# Pairing a minibinder with a bacterial SRPBCC domain

The target, a bacterial SRPBCC domain-containing protein, presents a site with mixed chemistry. A strand edge offers backbone hydrogen bonds, a neighbouring helical surface exposes aromatic side chains, and charges of both signs lie around them. The starting 72-residue minibinder lays its fourth strand along that edge, with a helix and a loop touching the surrounding surface.

Target sequence: MADMLHAIAIEAAPAKVYRALTTAPGLQGWWTGDAKAQARVRSVAVFGFGGGATVFRMRIVKLAPGKRVEWRCLGDDKEWKGTRLRFKLKRRKGGGTELRFTHAGWRSTKGWFRLCNTTWGALMFYLKGYVETGKKRPLFSGKA

Starting binder: MKINYKGFEVEVEEIPLDIKGKIALDFIFTYDPEKITKEEIEEIAEKFLDDQMEEFEKKGIDPVIVAAIEEN

Predicted starting complex, target first:
Amino acid sequence: MADMLHAIAIEAAPAKVYRALTTAPGLQGWWTGDAKAQARVRSVAVFGFGGGATVFRMRIVKLAPGKRVEWRCLGDDKEWKGTRLRFKLKRRKGGGTELRFTHAGWRSTKGWFRLCNTTWGALMFYLKGYVETGKKRPLFSGKA
Amino acid sequence: MKINYKGFEVEVEEIPLDIKGKIALDFIFTYDPEKITKEEIEEIAEKFLDDQMEEFEKKGIDPVIVAAIEEN
């Protein structure tokens, strides 16, 4: 059993970070150009890669505006199935947001765990860059 | 490489990020669930993240801190 934990400082208000995590234009700005989402509990966000060759679907299970987002990974990938993605946002003294990200409930570290942990690290910088500059440069284009 | 944090052996691995001017380290906390609860190692890891964020800010470094908690 294993969890991934990440911390990053983002020079923007928590509400701006929250919108980047919960809206389709936001997710398209840092994660994949092929993202669909609505900011509603029980909705399913859909993340496409390689022109749809790979698709991850995630149910939103918790939303607290400017504070928390949590998704549960559905069964598109064996290793991700049943894991949870948790984002905690805290306003920093002096401005900005501290983001704490957790990818929890991995059943093994022998598969994609290490590569995904690395990829999340890169994705945290892409999220920071998008929120701070407004420039859409997702790590994954979403195209084939 | 390994370091010691509050009596825990923490593995440290450099993460090759394709992001110019950014460094990431992966801090791996392995625990024995017969000796310490998951809640306890989570608190230790969270405090470690707090300490690292504070130290990097003092040095003018703008990091992502990457960590894992793994059951033995």

All structures are models, and each binding outcome reflects the predicted quality of an interface rather than a measurement. Every variant mutates the reference, the best binder so far, which is initially the starting design.

## Variant 1

With D26E/D62Y/E70Q, computed binding goes down sharply. In the reference, D26 on strand 3 hydrogen-bonds to target N117, while loop residue D62 and strand 4 residue E70 form salt bridges with target K128 and R114. Removing two charge pairs may be costly, but the variant has no reliable pose to inspect.

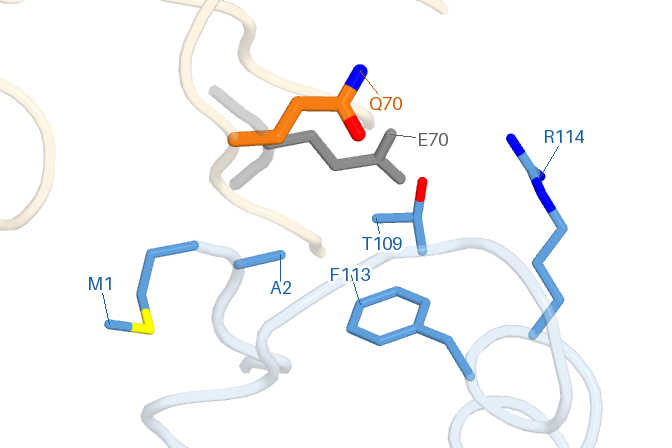
E70Q near target T109 and R114, with the old side chain gray, the new one orange and target residues blue. These views use one predicted model apiece and draw its polar contacts as dashes; the discussion ignores those that don't recur across predictions.

## Variant 2

D26T/A67Y sends predicted affinity far down, and the binder cannot be placed confidently. Threonine shortens the reach toward target N117, and tyrosine adds bulk where strand 4 pairs with target L5. Either could be responsible.

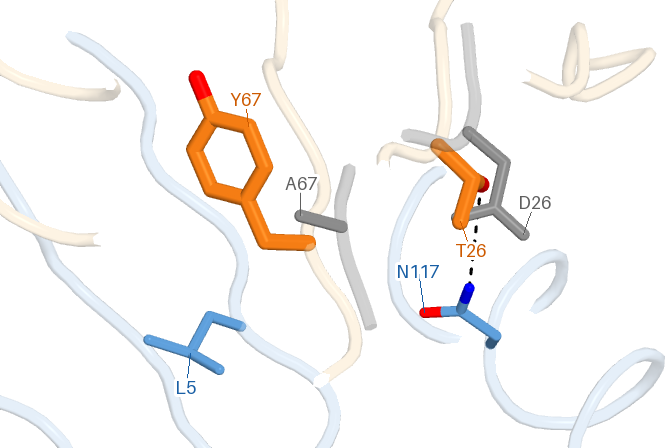
A67Y and D26T with target L5 and N117.

## Variant 3

Predicted affinity falls steeply for D18F/K22M. In the binder's loop, D18 has no stable target contact and K22 rests against target F125. Extra hydrophobicity might seem suited to that ring, yet no dependable complex emerges.

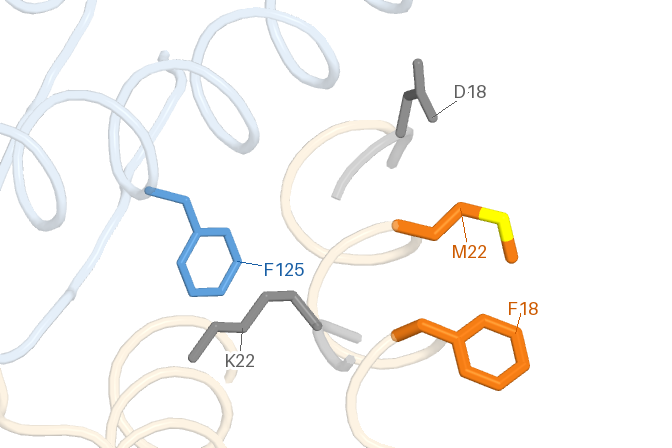
K22M and D18F near target F125, with the variant laid onto the earlier pose.

## Variant 4

K22S/A68G/E70Q brings a large drop in computed binding and leaves the pose uncertain. The smaller residues offer less to target F125 and F113, which K22 and A68 touch in the reference. Glycine may also loosen strand 4, and glutamine cannot form a salt bridge with target R114.

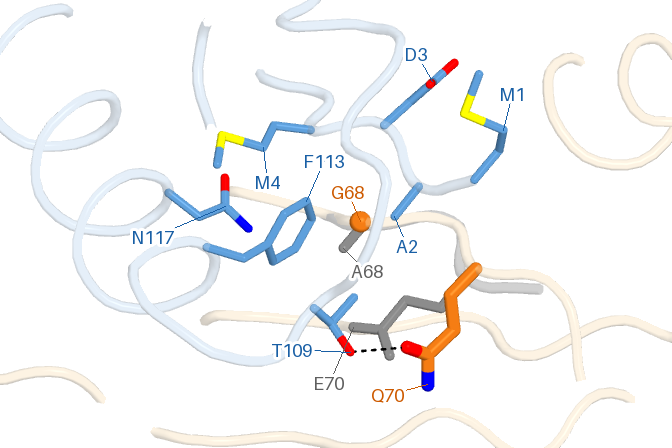
E70Q and A68G near target T109, F113 and N117.

## Variant 5

For L49Y/E70Y, computed binding goes far down. L49 on helix 1 originally sits against target L5 and R100, and E70 against target T109 and R114. The rings may fit poorly, though without a credible pose this is conjecture.

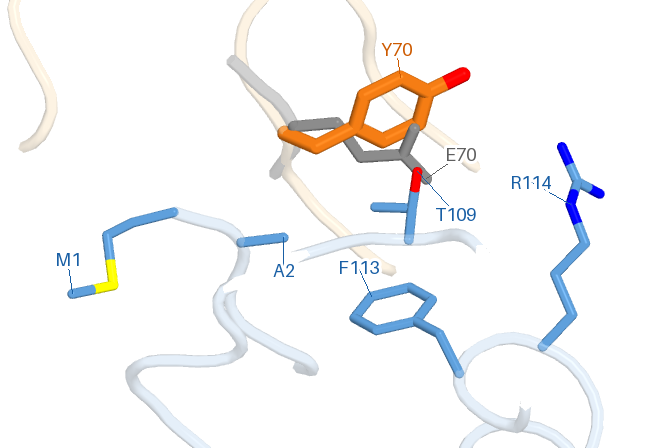
E70Y near target T109, F113 and R114.

## Variant 6

I28V/I65V/E71R makes predicted affinity fall. Position 28 on strand 3 still only grazes target R114, and positions 65 and 71 keep their backbone hydrogen bonds to target A7 and M1. R71 loses the glutamate's packing against target M1, but its share of the decline is unknown.

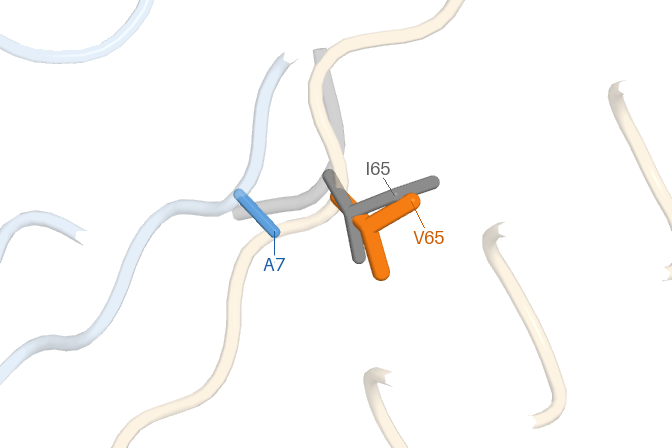
I65V beside target A7.

## Variant 7

Computed binding goes down heavily with D50Y/D62R/I69R, and no convincing pose remains. D50 on helix 1 and D62 give up the charges that pair with target R100 and K128. On strand 4, arginine replaces an isoleucine that lies against target L5, plausibly a poor exchange beside a nonpolar side chain.

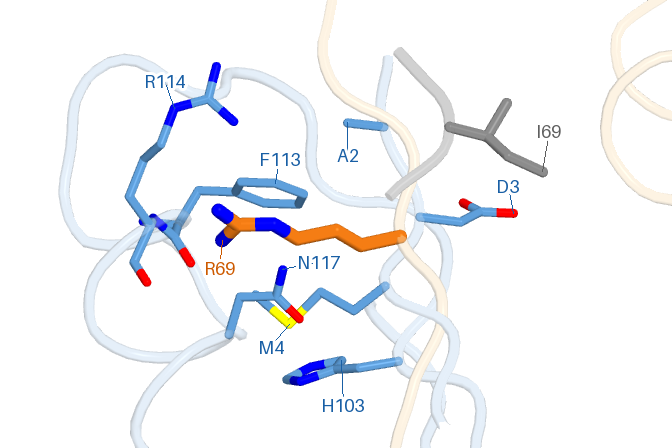
I69R near target D3, M4 and F113, with the variant laid onto the earlier pose.

## Variant 8

With K20E/I65V, predicted affinity rises sharply. Loop position 20 makes no lasting target contact before or after, and V65 keeps the backbone bond to target A7. Binder P63 now hydrogen-bonds to and packs against target A9, extending the strand pairing, while V64 leaves target M124.

I65V also appears in the unfavorable variant 6, so neither mutation can be credited alone. This variant becomes the reference.

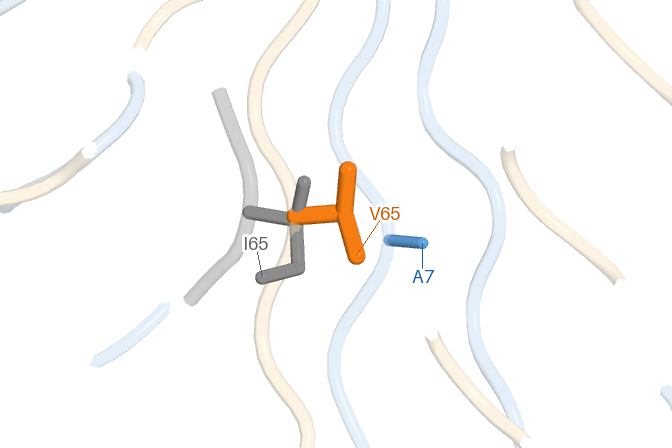
I65V next to target A7.

## Variant 9

M53E/V66K makes predicted affinity fall a long way, with no trustworthy pose. M53 on helix 1 covers target A7, I8, A9 and E98 in the reference, and V66 on strand 4 touches target H6. Both become charged, and E53 could be repelled by target E98.

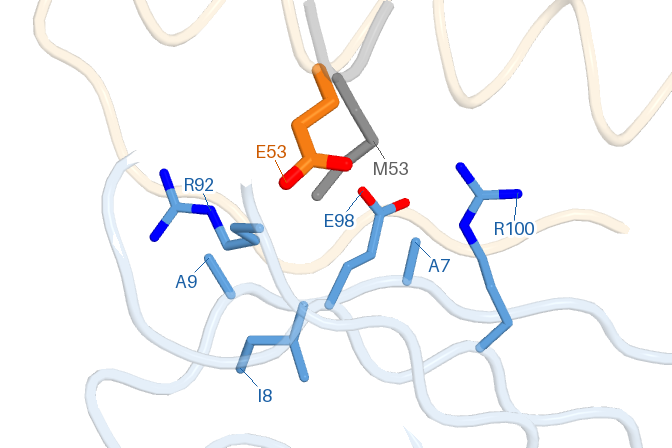
M53E near target A7, I8, A9 and E98.

## Variant 10

On its own, E70K drives computed binding far down. Lysine touches target A2 in place of the glutamate's contacts with target T109 and R114, consistent with a positive charge avoiding arginine. Binder E13 takes over the bridge to target R114, but E46 loses its bridge to target R100 and P63 parts from target A9.

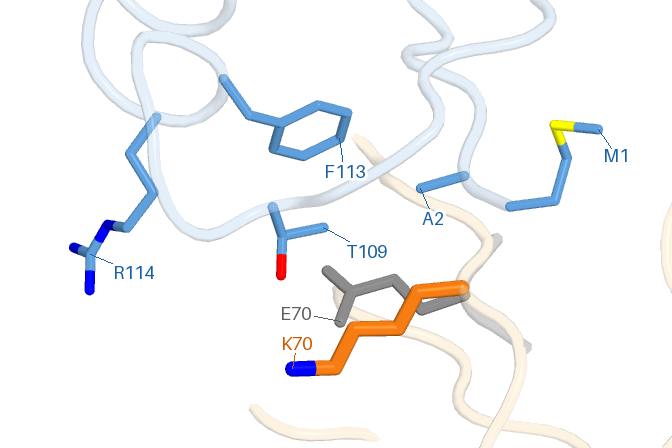
E70K near target A2, T109 and R114.

## Variant 11

Predicted affinity falls markedly with E57A. Alanine cannot maintain the salt bridge from helix 1 to target R92. Binder E46 and P63 also lose their links to target R100 and A9, suggesting that this charge pair helps position the wider interface.

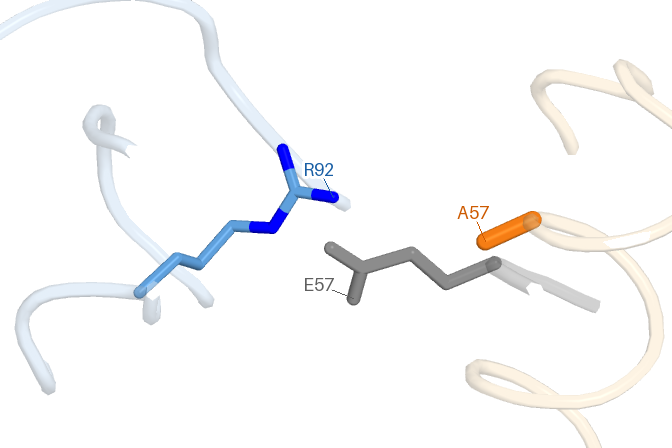
E57A beside target R92.

## Variant 12

V64T/V65I/A67P gives a steep fall in computed binding and no reliable pose. All three lie on strand 4. Threonine adds polarity where V64 meets target I8 and F125, and isoleucine restores the starting residue. Proline lacks the amide hydrogen used in strand pairing, a plausible problem opposite target L5.

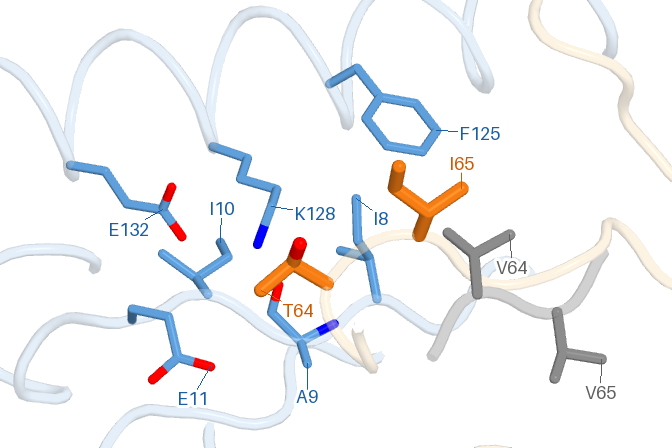
V64T and V65I near target I8, A9 and F125, with the variant laid onto the earlier pose.

## Variant 13

A68I leaves predicted affinity about level. Like alanine, isoleucine touches target F113 from strand 4. Gains elsewhere, including a salt bridge from binder E13 to target R114, may offset the loss of E70's bridge and of P63's contacts with target A9. The reference keeps A68.

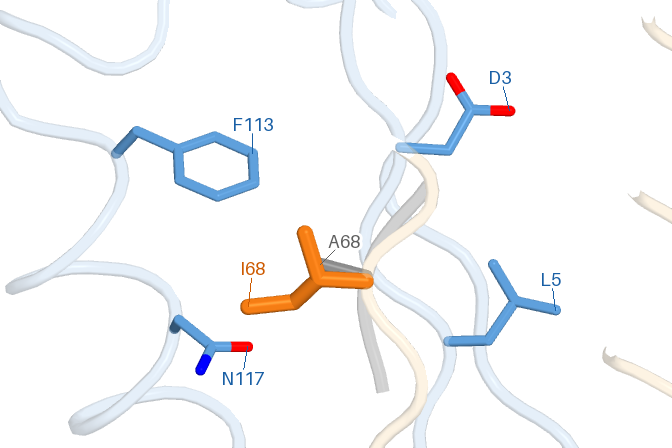
A68I near target D3, L5, F113 and N117.

## Variant 14

Computed binding goes down greatly with E46G. The salt bridge to target R100 dwindles to a marginal contact, and binder P63 leaves target A9. Besides removing a charge, glycine may destabilize helix 1.

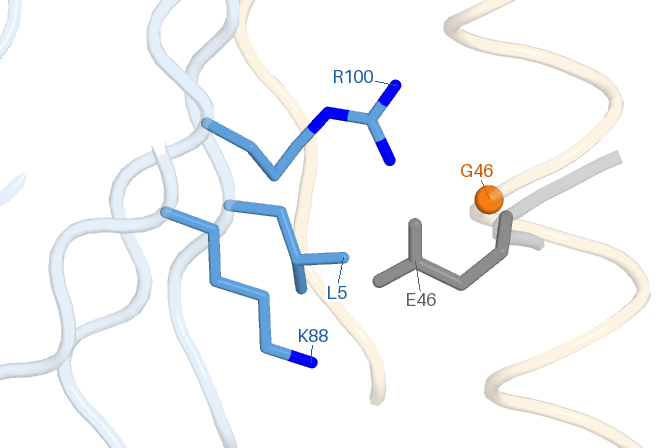
E46G near target L5, K88 and R100.

## Variant 15

D26S produces a large fall in predicted affinity. Serine only brushes target N117, and binder M53 and P63 lose contact with target E98 and A9. Since the variants carrying glutamate or threonine here also fare badly, aspartate's particular length and charge may suit this hydrogen bond.

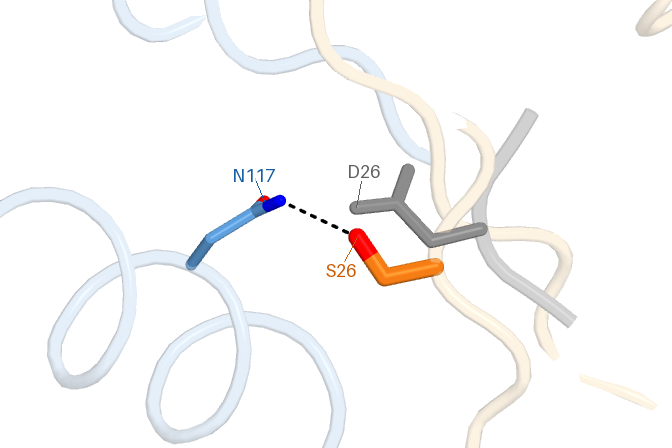
D26S beside target N117.

## Variant 16

With L49M, computed binding goes up. Leucine touches target L5 and R100, whereas methionine lies along target L5, H6 and A7. Its longer, flexible chain probably fits helix 1 more closely against the target strand. L49M is carried into the reference.

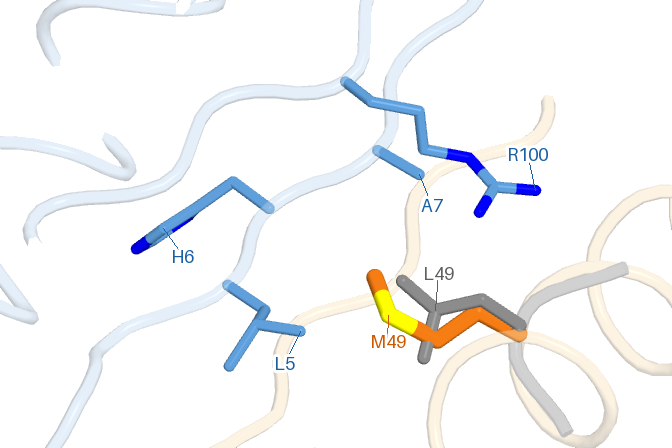
L49M with target L5, H6, A7 and R100.

## Variant 17

Predicted affinity falls sharply for K22H/P63L. H22 loses the lysine's packing on target F125. At the start of strand 4, L63 exchanges proline's hydrogen bond and packing with target A9 for contacts with target H6, M124 and F125. These suit leucine chemically, but the two mutations' effects cannot be separated.

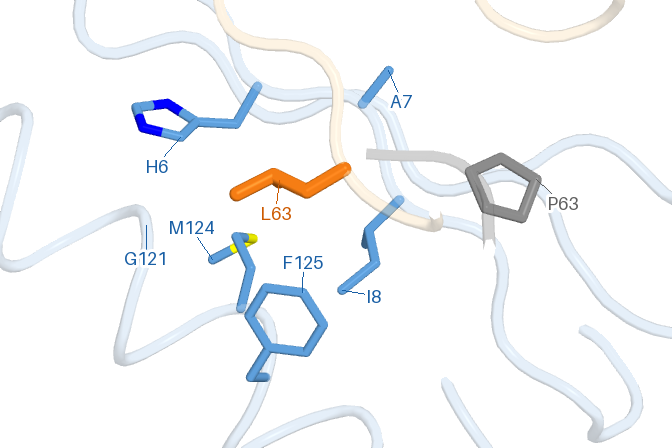
P63L near target H6, M124 and F125, with the old binder laid onto the new pose.

## Variant 18

E42A/V66Y takes computed binding far down. A42 on helix 1 removes a like-charge approach to target D3, and Y66 reaches beyond target H6 to N117, T118 and G121. Meanwhile, binder L17 leaves target G121, M53 leaves target E98, and P63 loses its backbone bond to target A9. The ring may gain its contacts by displacing others.

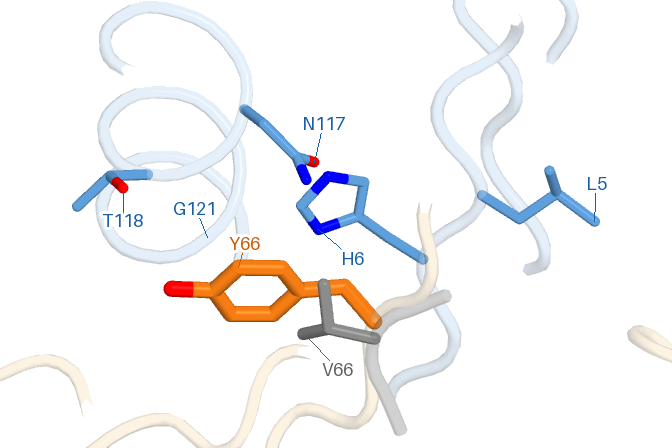
V66Y near target H6, N117, T118 and G121.

## Variant 19

Predicted affinity rises with P63L/A67N/A68I, which becomes the reference. Strand 4 slips by one residue, so V64 replaces V65 as the backbone partner of target A7. L63 leaves target A9 and settles against target H6, G121, M124 and F125.

N67 gives up alanine's backbone bond to target L5, touching target F113 and hydrogen-bonding to target N117 instead. I68, previously an alanine making only glancing contacts, pairs with the backbone of target D3 and packs against target L5. Binder E13 also bridges to target R114.

A68I alone is neutral in variant 13, and P63L accompanies a loss in variant 17, so the gain may depend on the combination and its new register.

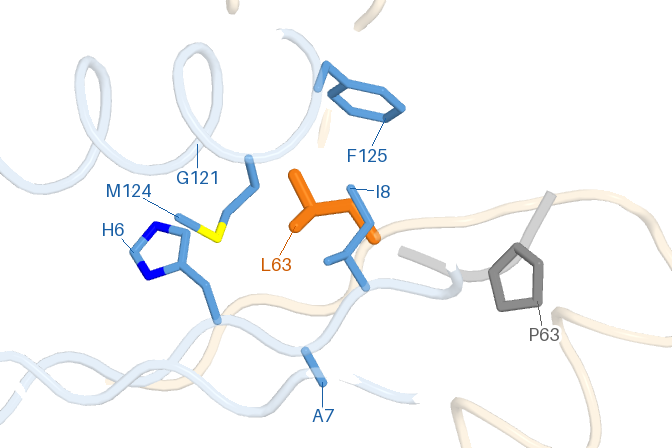
P63L near target H6, G121, M124 and F125, with the old binder laid onto the new pose.

## What the predictions favor

Variant 19 is the best design overall. It carries K20E/L49M/P63L/I65V/A67N/A68I, with a confidently modelled interface and computed binding far above the start.

Final binder: MKINYKGFEVEVEEIPLDIEGKIALDFIFTYDPEKITKEEIEEIAEKFMDDQMEEFEKKGIDLVVVNIIEEN

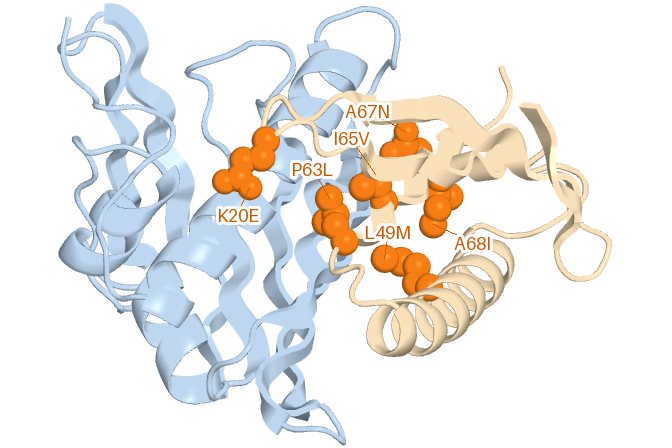
The final complex, with the target pale blue, the binder pale orange and side chains that differ from the start as orange spheres.

The predictions favor a continuous strand pairing, here from binder V64, V66, I68 and E70 to target A7, L5, D3 and M1. Nonpolar side chains flank it. Binder M49 and M53 cover the target strand from L5 to A9, while I15, L17, I19 and L63 cover the helical surface from target T118 to Y126. The aliphatic stretch of binder K22 can add packing on target F125.

Target N117 suits short hydrogen-bonding partners, binder D26 and N67. Target R92, R100 and R114 suit acidic partners, finally supplied by binder E57, D50 and E13. E46 is also worth retaining, although its salt bridge is absent from the final model.

The clearest changes to avoid are shortening D26, stripping the acids at 46 or 57, and reversing the charge at 70, all tested in the earlier strand register. Tyrosine, proline or added positive charge along strand 4 also accompanies lower predicted affinity, although mostly in combinations that leave the individual cause uncertain.